# Mutating a minibinder against an archaeal DUF3368 protein

The target is an archaeal protein containing a DUF3368 domain, and the sequence here may cover just one domain.

Target: MKVVSNSSPLIFLSAVGMLDLLKAEFEEILVPEAVYDEVTSNELKGSNEVKHADWIKALPIKNIDVISFLPILDRGEESAIVLSIEQNADLILLDDLAGRRAAMMQGLNVMGTLGFLKVMHRKGRIKNFKEVLDSLQKHGFWMNADLYSRMLED

Starting minibinder, 67 residues: RFYRFFSSIQRELRRFLYEIAKRENLSYETQKEKAKEKIRELAKKEGLSEDEIEEMIFYLMAIFFGV

Predicted structure:
């Protein structure tokens, strides 16, 4: 499976100690150079873990004309969508609603940090799922009460 | 392994969900049930094992009905 990620899933998975689940599940993660530069030059938790993850591959984007069909997004999100199209990615990891909607309009398969963690939980790869969700909230991952409750349901 | 059929099954599921949303006024829960049923049908047609079918359901339900 070919997977492209934006910054947010890498930052939050590293913050909660779950970054290596991406390696175990997908073997390799592609990121555009803009995302790699953001997460590795960032003072947020996980920048050193991402720097040392040789399975996270930074690639340049080549066809910037695709950006003209996207709504105004941040550079990381635009680059991740363009890279996904260029690489024929099976999955793009995006958390922000506007970026997710733009990716879906381009026909991309989208999953967020929570969606990935839910799949890992259902596969039996997470020991205490509630603790992981609580840790995400501590690190600033926003969830309303309905979403939090739905994540804990089977 | 099962990823070999991921692109084809997700495209068929996307078409299916679009068609039922256009023609029917189904509840969110009914759409989820129909989606699971369709994934199983498509995966069985491709010869996936039960474990591979369940994994396909986990991913595609997260993509189309999750976060």
């Amino acid at each position: 499976m070919k997977v492209v990620s934006n910054s947010s899933p890498l930052i939050f998975l590293s913050a909660v100690g779950m970054l290596d689940l991406l390696k175990a599940e997908f073997e390799e993660i592609l990121v555009p150079e803009a995302v790699y530069d953001e997460v590795t030059s960032n003072e947020l938790k996980g920048s050193n873990e991402v720097k040392h993850a040789d399975w996270i591959k930074a690639l340049p984007i080549k066809n910037i004309d695709v950006i003209s069909f996207l709504p105004i997004l941040d550079r990381g999100e635009e680059s991740a969508i363009v890279l996904s199209i260029e690489q024929n990615a099976d999955l793009i990891l995006l958390d922000d609603l506007a970026g997710r909607r733009a990716a879906m309009m381009q026909g991309l398969n989208v999953m967020g940090t929570l969606g990935f963690l839910k799949v890992m939980h259902r596969k039996g790869r997470i020991k205490n799922f509630k603790e992981v969700l609580d840790s995400l909230q501590k690190h600033g991952f926003w969830m309303n009460a309905d979403l939090y409750s739905r994540m804990l349901e089977d | 392994r099962f990823y070999r059929f991921f692109s084809s099954i997700q495209r068929e599921l996307r078409r299916f969900l679009y068609e039922i949303a256009k023609r029917e006024n189904l509840s969110y829960e009914t759409q989820k049930e129909k989606a699971k049923e369709k994934i199983r049908e498509l995966a069985k047609k491709e010869g996936l094992s039960e474990d591979e079918i369940e994994e396909m359901i986990f991913y595609l339900m997260a993509i189309f009905f999750g976060v």

The target's site combines hydrophobic residues, including Met1, Phe26, Leu91, Met111 and Val119, with polar ones such as Glu25, Asp90, Asn109, Arg122 and Lys123. The binder meets it with its first helix, third helix and tail.

All structures and binding outcomes here are computed, not measured. Each design mutates the current lead, the best binder so far, and is compared with it.

## Tyr3Lys

Q: In the binder's first helix, Tyr3 rests on target Met1 and hydrogen-bonds to Glu25. True or false: Tyr3Lys changes predicted binding very little.

A: False; predicted binding improves, and this becomes the current lead. Lys3 keeps the Met1 contact and hydrogen-bonds to the backbone of Glu25. Its flexible, positive side chain may suit this acidic neighborhood.

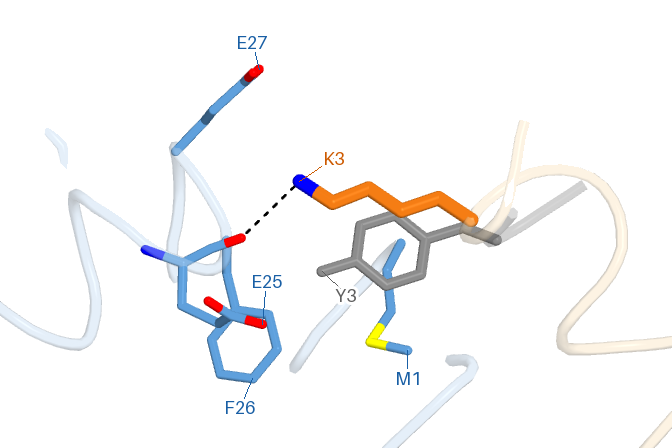
Tyr3Lys beside target Met1, Glu25, Phe26 and Glu27, with the old side chain gray, the new one orange and target residues blue. The close-ups each come from a single predicted structure, whose polar contacts are dashed; the discussion ignores those that don't recur across predictions.

## Phe2Tyr

Q: Next door, binder Phe2 only grazes target Met1. Does Phe2Tyr make the modelled binder stickier?

A: No, it is predicted to be far less sticky. Tyr2 has no stable target contact, and binder Val67 loses a backbone hydrogen bond to target Gly115. The contacts don't readily explain such a large drop.

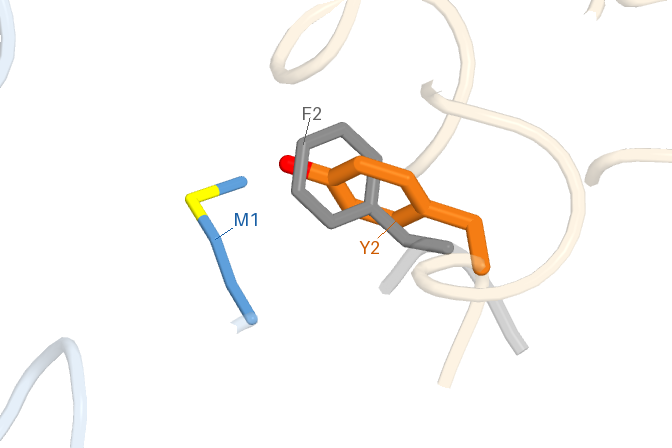
Phe2Tyr near target Met1.

## Glu55Asp and Ile63Val

Q: In the third helix, binder Glu55 forms a salt bridge with target Lys123, while Ile63 sits against target Leu91 and Asn109. What do Glu55Asp and Ile63Val do to target engagement?

A: Engagement is probably much weaker, and no reliable bound structure emerges. Both side chains lose a carbon and may fall short of their partners, but either could be responsible.

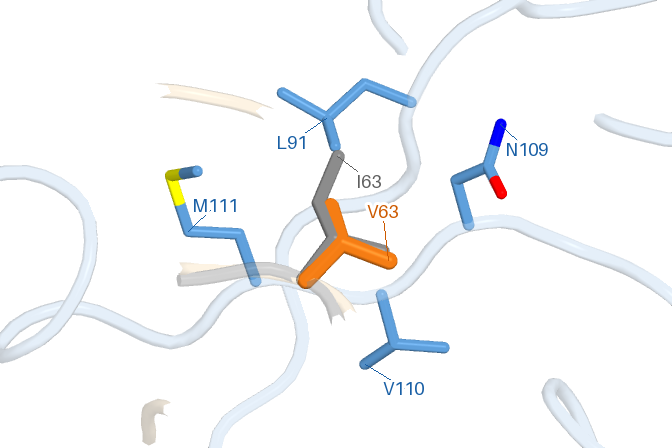
Ile63Val with target Leu91, Asn109, Val110 and Met111.

## Glu55Val

Q: Binder Glu55 pairs with target Lys123 but also lies near the like-charged Glu25. Where does Glu55Val land relative to the current lead?

A: Far below it in predicted binding. Val55 still touches Lys123, but the salt bridge goes, as does the tail's bond to target Gly115. That charge pair seems worth more than relief from repulsion, though valine is also a poor helix former.

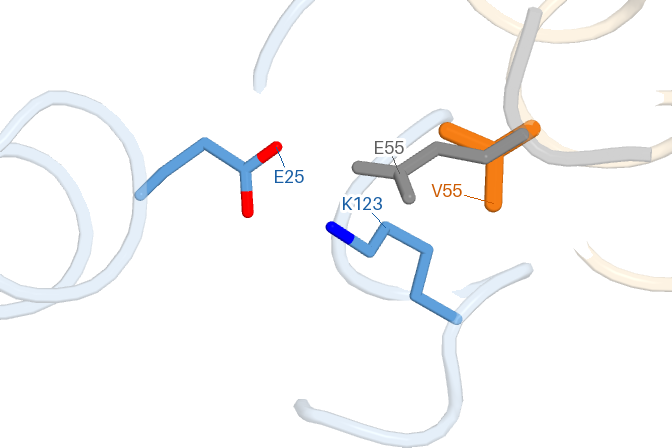
Glu55Val with target Glu25 and Lys123.

## Lys3Leu and Glu55Asp

Q: Binder Lys3 contacts target Met1 and the Glu25 backbone, and Glu55 pairs with Lys123. Does the Lys3Leu, Glu55Asp design bind more tightly?

A: No, it is predicted to bind far less tightly, and its placement is uncertain. Leucine's side chain cannot hydrogen-bond, and aspartate has less reach. Glu55Asp has now featured in two large losses, though never alone.

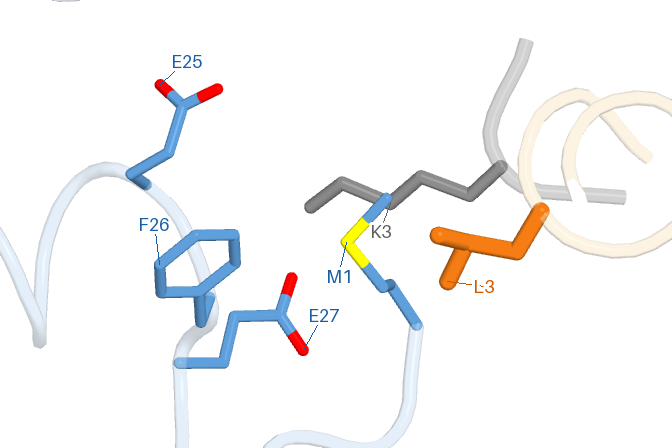
Lys3Leu laid onto the earlier design's pose, with target Met1, Glu25, Phe26 and Glu27.

## Ile20Leu and Phe58Asp

Q: Binder Ile20, in the first helix, makes no lasting target contact, while Phe58, in the third, lies against target Val119, Arg122 and Lys123. True or false: Ile20Leu with Phe58Asp changes predicted binding very little.

A: True, and the current lead stays. Leu20 remains off the interface, and the tail's bond to target Gly115 is lost. Asp58 forms a salt bridge with Arg122, perhaps offsetting the ring's lost packing.

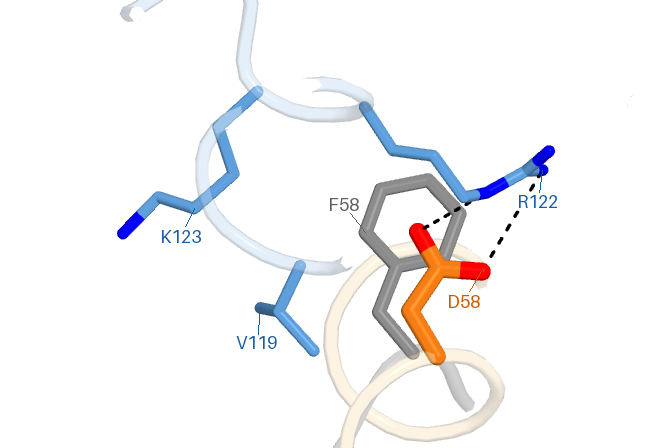
Phe58Asp with target Val119, Arg122 and Lys123.

## Tyr59Met

Q: Binder Tyr59, in the third helix, nestles against target Glu25, Phe26, Met111 and Val119, hydrogen-bonding to Glu25. Does Tyr59Met make the binder stickier?

A: No, far less sticky in the prediction, which finds no convincing bound arrangement. Methionine is hydrophobic, but probably cannot fill this spot as a flat, rigid ring does.

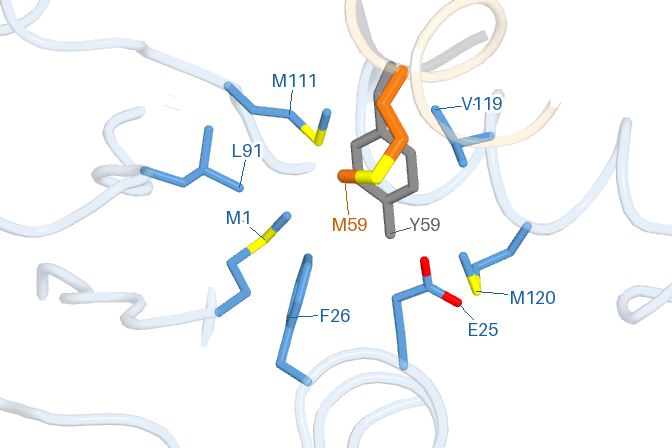
Tyr59Met among target Met1, Glu25, Phe26, Leu91, Met111, Val119 and Met120.

## Lys3Tyr and Gln10Glu

Q: Binder Lys3 touches target Met1 and the Glu25 backbone, and Gln10, further along the helix, hydrogen-bonds to target Asn109. Predict the consequence of Lys3Tyr with Gln10Glu.

A: Probably weaker engagement. Tyr3 resumes its original contacts, and Glu10 touches Asn109 without the hydrogen bond. Undoing the earlier gain at position 3 could be explanation enough.

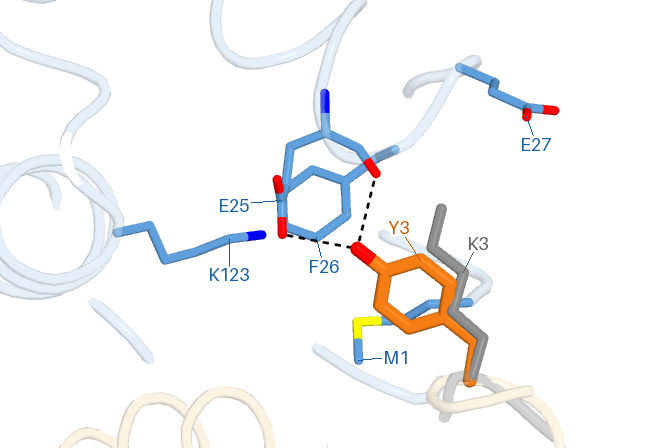
Lys3Tyr with target Met1, Glu25, Phe26, Glu27 and Lys123.

## Ser7His and Glu55Pro

Q: Binder Ser7, in the first helix, brushes target Asp90 in the current lead, and Glu55 pairs with Lys123. Where does Ser7His with Glu55Pro land?

A: Below the current lead in predicted binding. Neither new residue holds a target contact. Binder Lys3 swaps target Met1 for a salt bridge with Asp90, which binder Phe6 leaves. Proline removes the charge and may distort the helix, though histidine could contribute too.

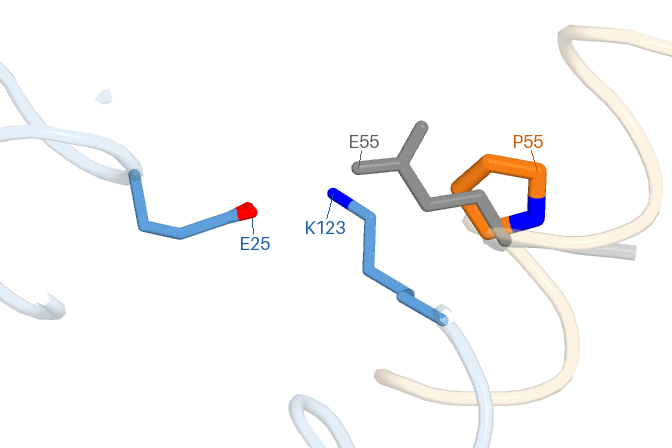
Glu55Pro with target Glu25 and Lys123.

## Tyr59Phe and Phe64Asn

Q: Binder Tyr59 hydrogen-bonds to target Glu25 and packs against Phe26, Met111 and Val119; Phe64, later in that helix, skims target Asn109. Does Tyr59Phe with Phe64Asn bind more tightly?

A: Yes, more tightly by prediction, and both mutations enter the current lead. Phe59 keeps the packing without the hydrogen bond, while Asn64 makes no steady contact. The ring appears to matter more than the hydroxyl, but either mutation could supply the gain.

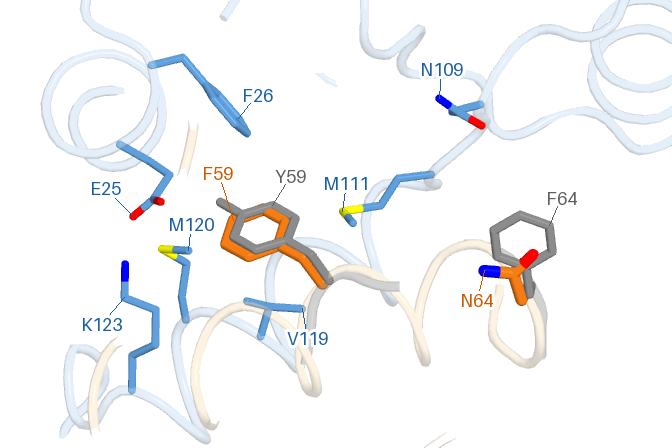
Tyr59Phe and Phe64Asn with target Glu25, Phe26, Asn109, Met111, Val119, Met120 and Lys123.

## Gln10Ala and Val67Pro

Q: Binder Gln10 hydrogen-bonds to target Asn109. At the tail, Val67 makes backbone hydrogen bonds with target Gly112 and Gly115 and touches Leu114 and Leu147. True or false: Gln10Ala with Val67Pro changes predicted binding very little.

A: False; predicted binding improves, and both are carried forward. Ala10 hardly reaches Asn109. Pro67 rests on target Leu114, Gly115 and Met151, and its backbone hydrogen-bonds to Arg100. A stiffer tail may help, although the two effects cannot be separated.

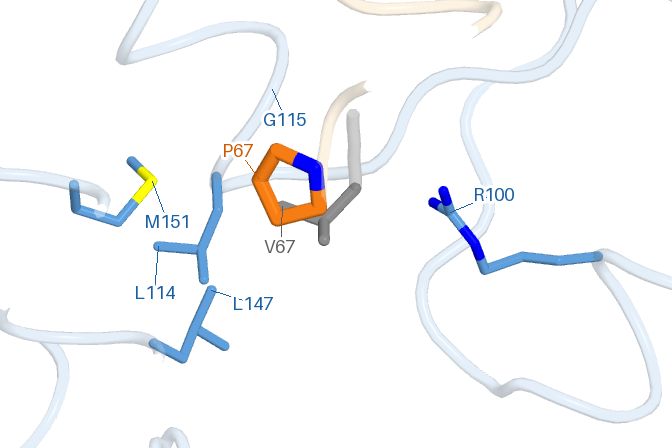
Val67Pro with target Arg100, Leu114, Gly115, Leu147 and Met151.

## Glu55Arg and Phe58Arg

Q: Binder Glu55 pairs with target Lys123, and Phe58 covers Val119, Arg122 and Lys123. Do Glu55Arg and Phe58Arg make the binder stickier?

A: No, the modelled binder is far less sticky. Arg55 gains a salt bridge and hydrogen bond to target Glu25 but sits near the positive Lys123, and Arg58 loses contact with Arg122. Added positive charge probably suits this basic patch poorly.

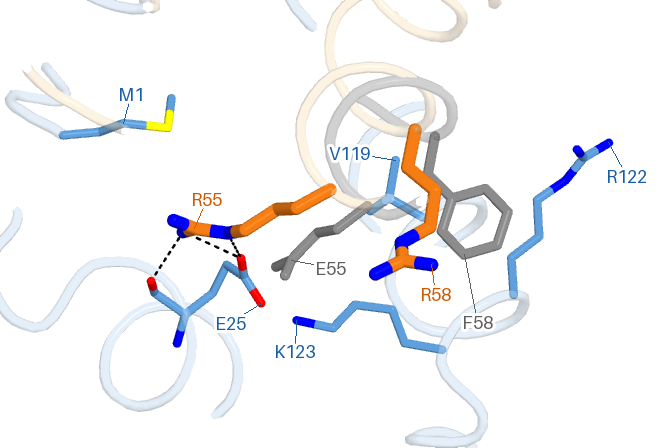
Phe58Arg and Glu55Arg with target Met1, Glu25, Val119, Arg122 and Lys123.

## Phe58Asp and Ala62Val

Q: Binder Phe58 lies on target Val119, Arg122 and Lys123, and Ala62, a turn later, lightly touches Met111, Gly115 and Val119. What do Phe58Asp and Ala62Val do to engagement?

A: Probably little, so neither is kept. Asp58 again pairs with Arg122, and Val62 packs more fully against the same three neighbors, while binder Pro67 leaves target Gly115. Gains and losses may cancel.

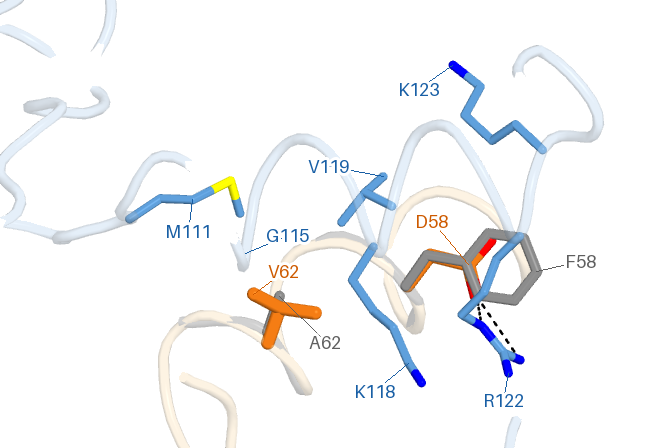
Phe58Asp and Ala62Val with target Met111, Gly115, Lys118, Val119, Arg122 and Lys123.

## Phe6Tyr and Arg14Asp

Q: In the first helix, binder Phe6 leans on target Met1 and Asp90, and Arg14 hydrogen-bonds to Asn109. Where does Phe6Tyr with Arg14Asp land?

A: Far below the current lead in predicted binding, without a trustworthy pose. Aspartate may be too short to reach Asn109, or tyrosine's hydroxyl may fit badly.

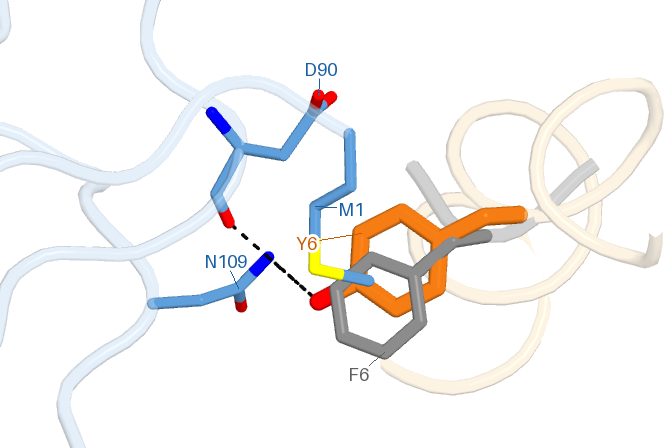
Phe6Tyr with target Met1, Asp90 and Asn109.

## Phe6His and Phe58Asn

Q: Binder Phe6 contacts target Met1 and Asp90; Phe58 contacts Val119, Arg122 and Lys123. Does Phe6His with Phe58Asn bind more tightly?

A: No, far less tightly in the prediction. His6 loses its partners to binder Phe5, and Lys3 and Ser7 lose contacts too, suggesting that the helix shifts. Asn58 touches only Val119, with no charge to compensate as aspartate might.

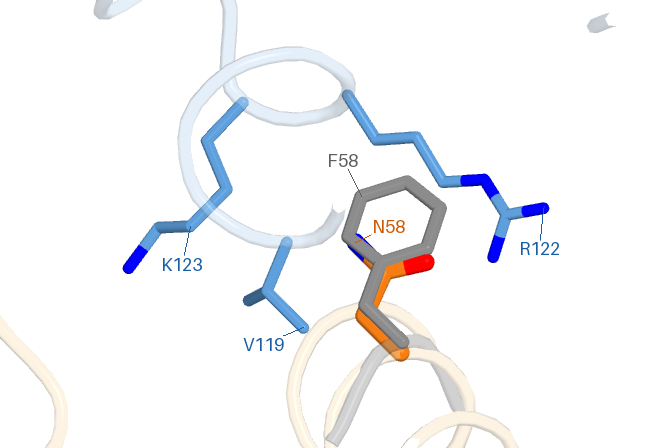
Phe58Asn with target Val119, Arg122 and Lys123.

## Lys3Arg and Phe6Arg

Q: Binder Lys3 and Phe6 both touch target Met1, with Lys3 also reaching the Glu25 backbone and Phe6 reaching Asp90. True or false: Lys3Arg with Phe6Arg changes predicted binding very little.

A: False; predicted binding deteriorates sharply. Arg3 bonds to target Glu27 and the Ala24 backbone. Arg6 pairs with target Glu25 but approaches the positive Lys123, while binder Phe58 and Phe59 each lose a contact. The new salt bridges apparently don't repay this rearrangement.

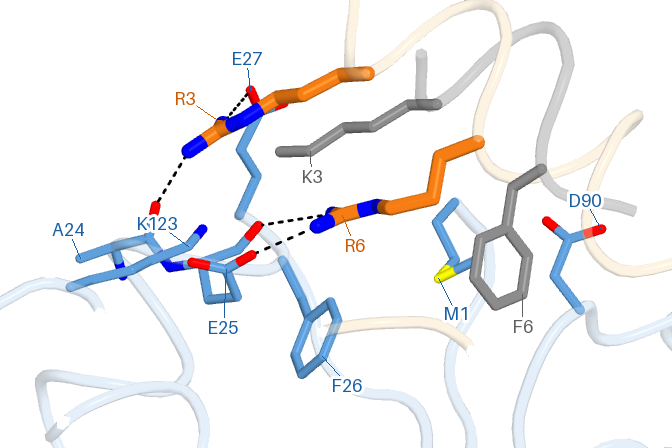
Phe6Arg and Lys3Arg with target Met1, Ala24, Glu25, Phe26, Glu27, Asp90 and Lys123.

## What this target wants

The best design carries Tyr3Lys, Gln10Ala, Tyr59Phe, Phe64Asn and Val67Pro. It is predicted to bind far better than the start, with a confidently modelled interface.

Final sequence: RFKRFFSSIARELRRFLYEIAKRENLSYETQKEKAKEKIRELAKKEGLSEDEIEEMIFFLMAINFGP

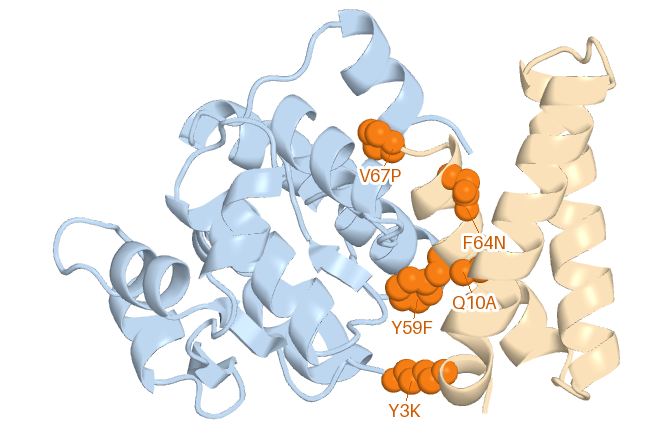
The final complex, with the target pale blue, the binder pale orange and side chains that differ from the start as orange spheres.

On the binder's third helix, the predictions favor an aromatic ring at 59 against target Phe26, Met111 and Val119, and glutamate at 55 facing Lys123. Position 58 appears to accept phenylalanine or an aspartate that pairs with target Arg122. Binder Ile63 adds hydrophobic packing on target Leu91 and Met111, and the tail does well with proline against Leu114 and Met151.

On the first helix, they favor lysine at 3 and phenylalanine at 2 and 6, near target Met1. Binder Ser7 and Arg14 supply hydrogen bonds to target Asp90 and Asn109, while positions 10 and 64 can do without large side chains.

The predictions argue against tyrosine at 2, methionine at 59 and valine at 55. With less certainty, because the mutations came in pairs, they also discourage other replacements of Glu55, changes to Phe6, and extra positive charge facing target Arg122 and Lys123.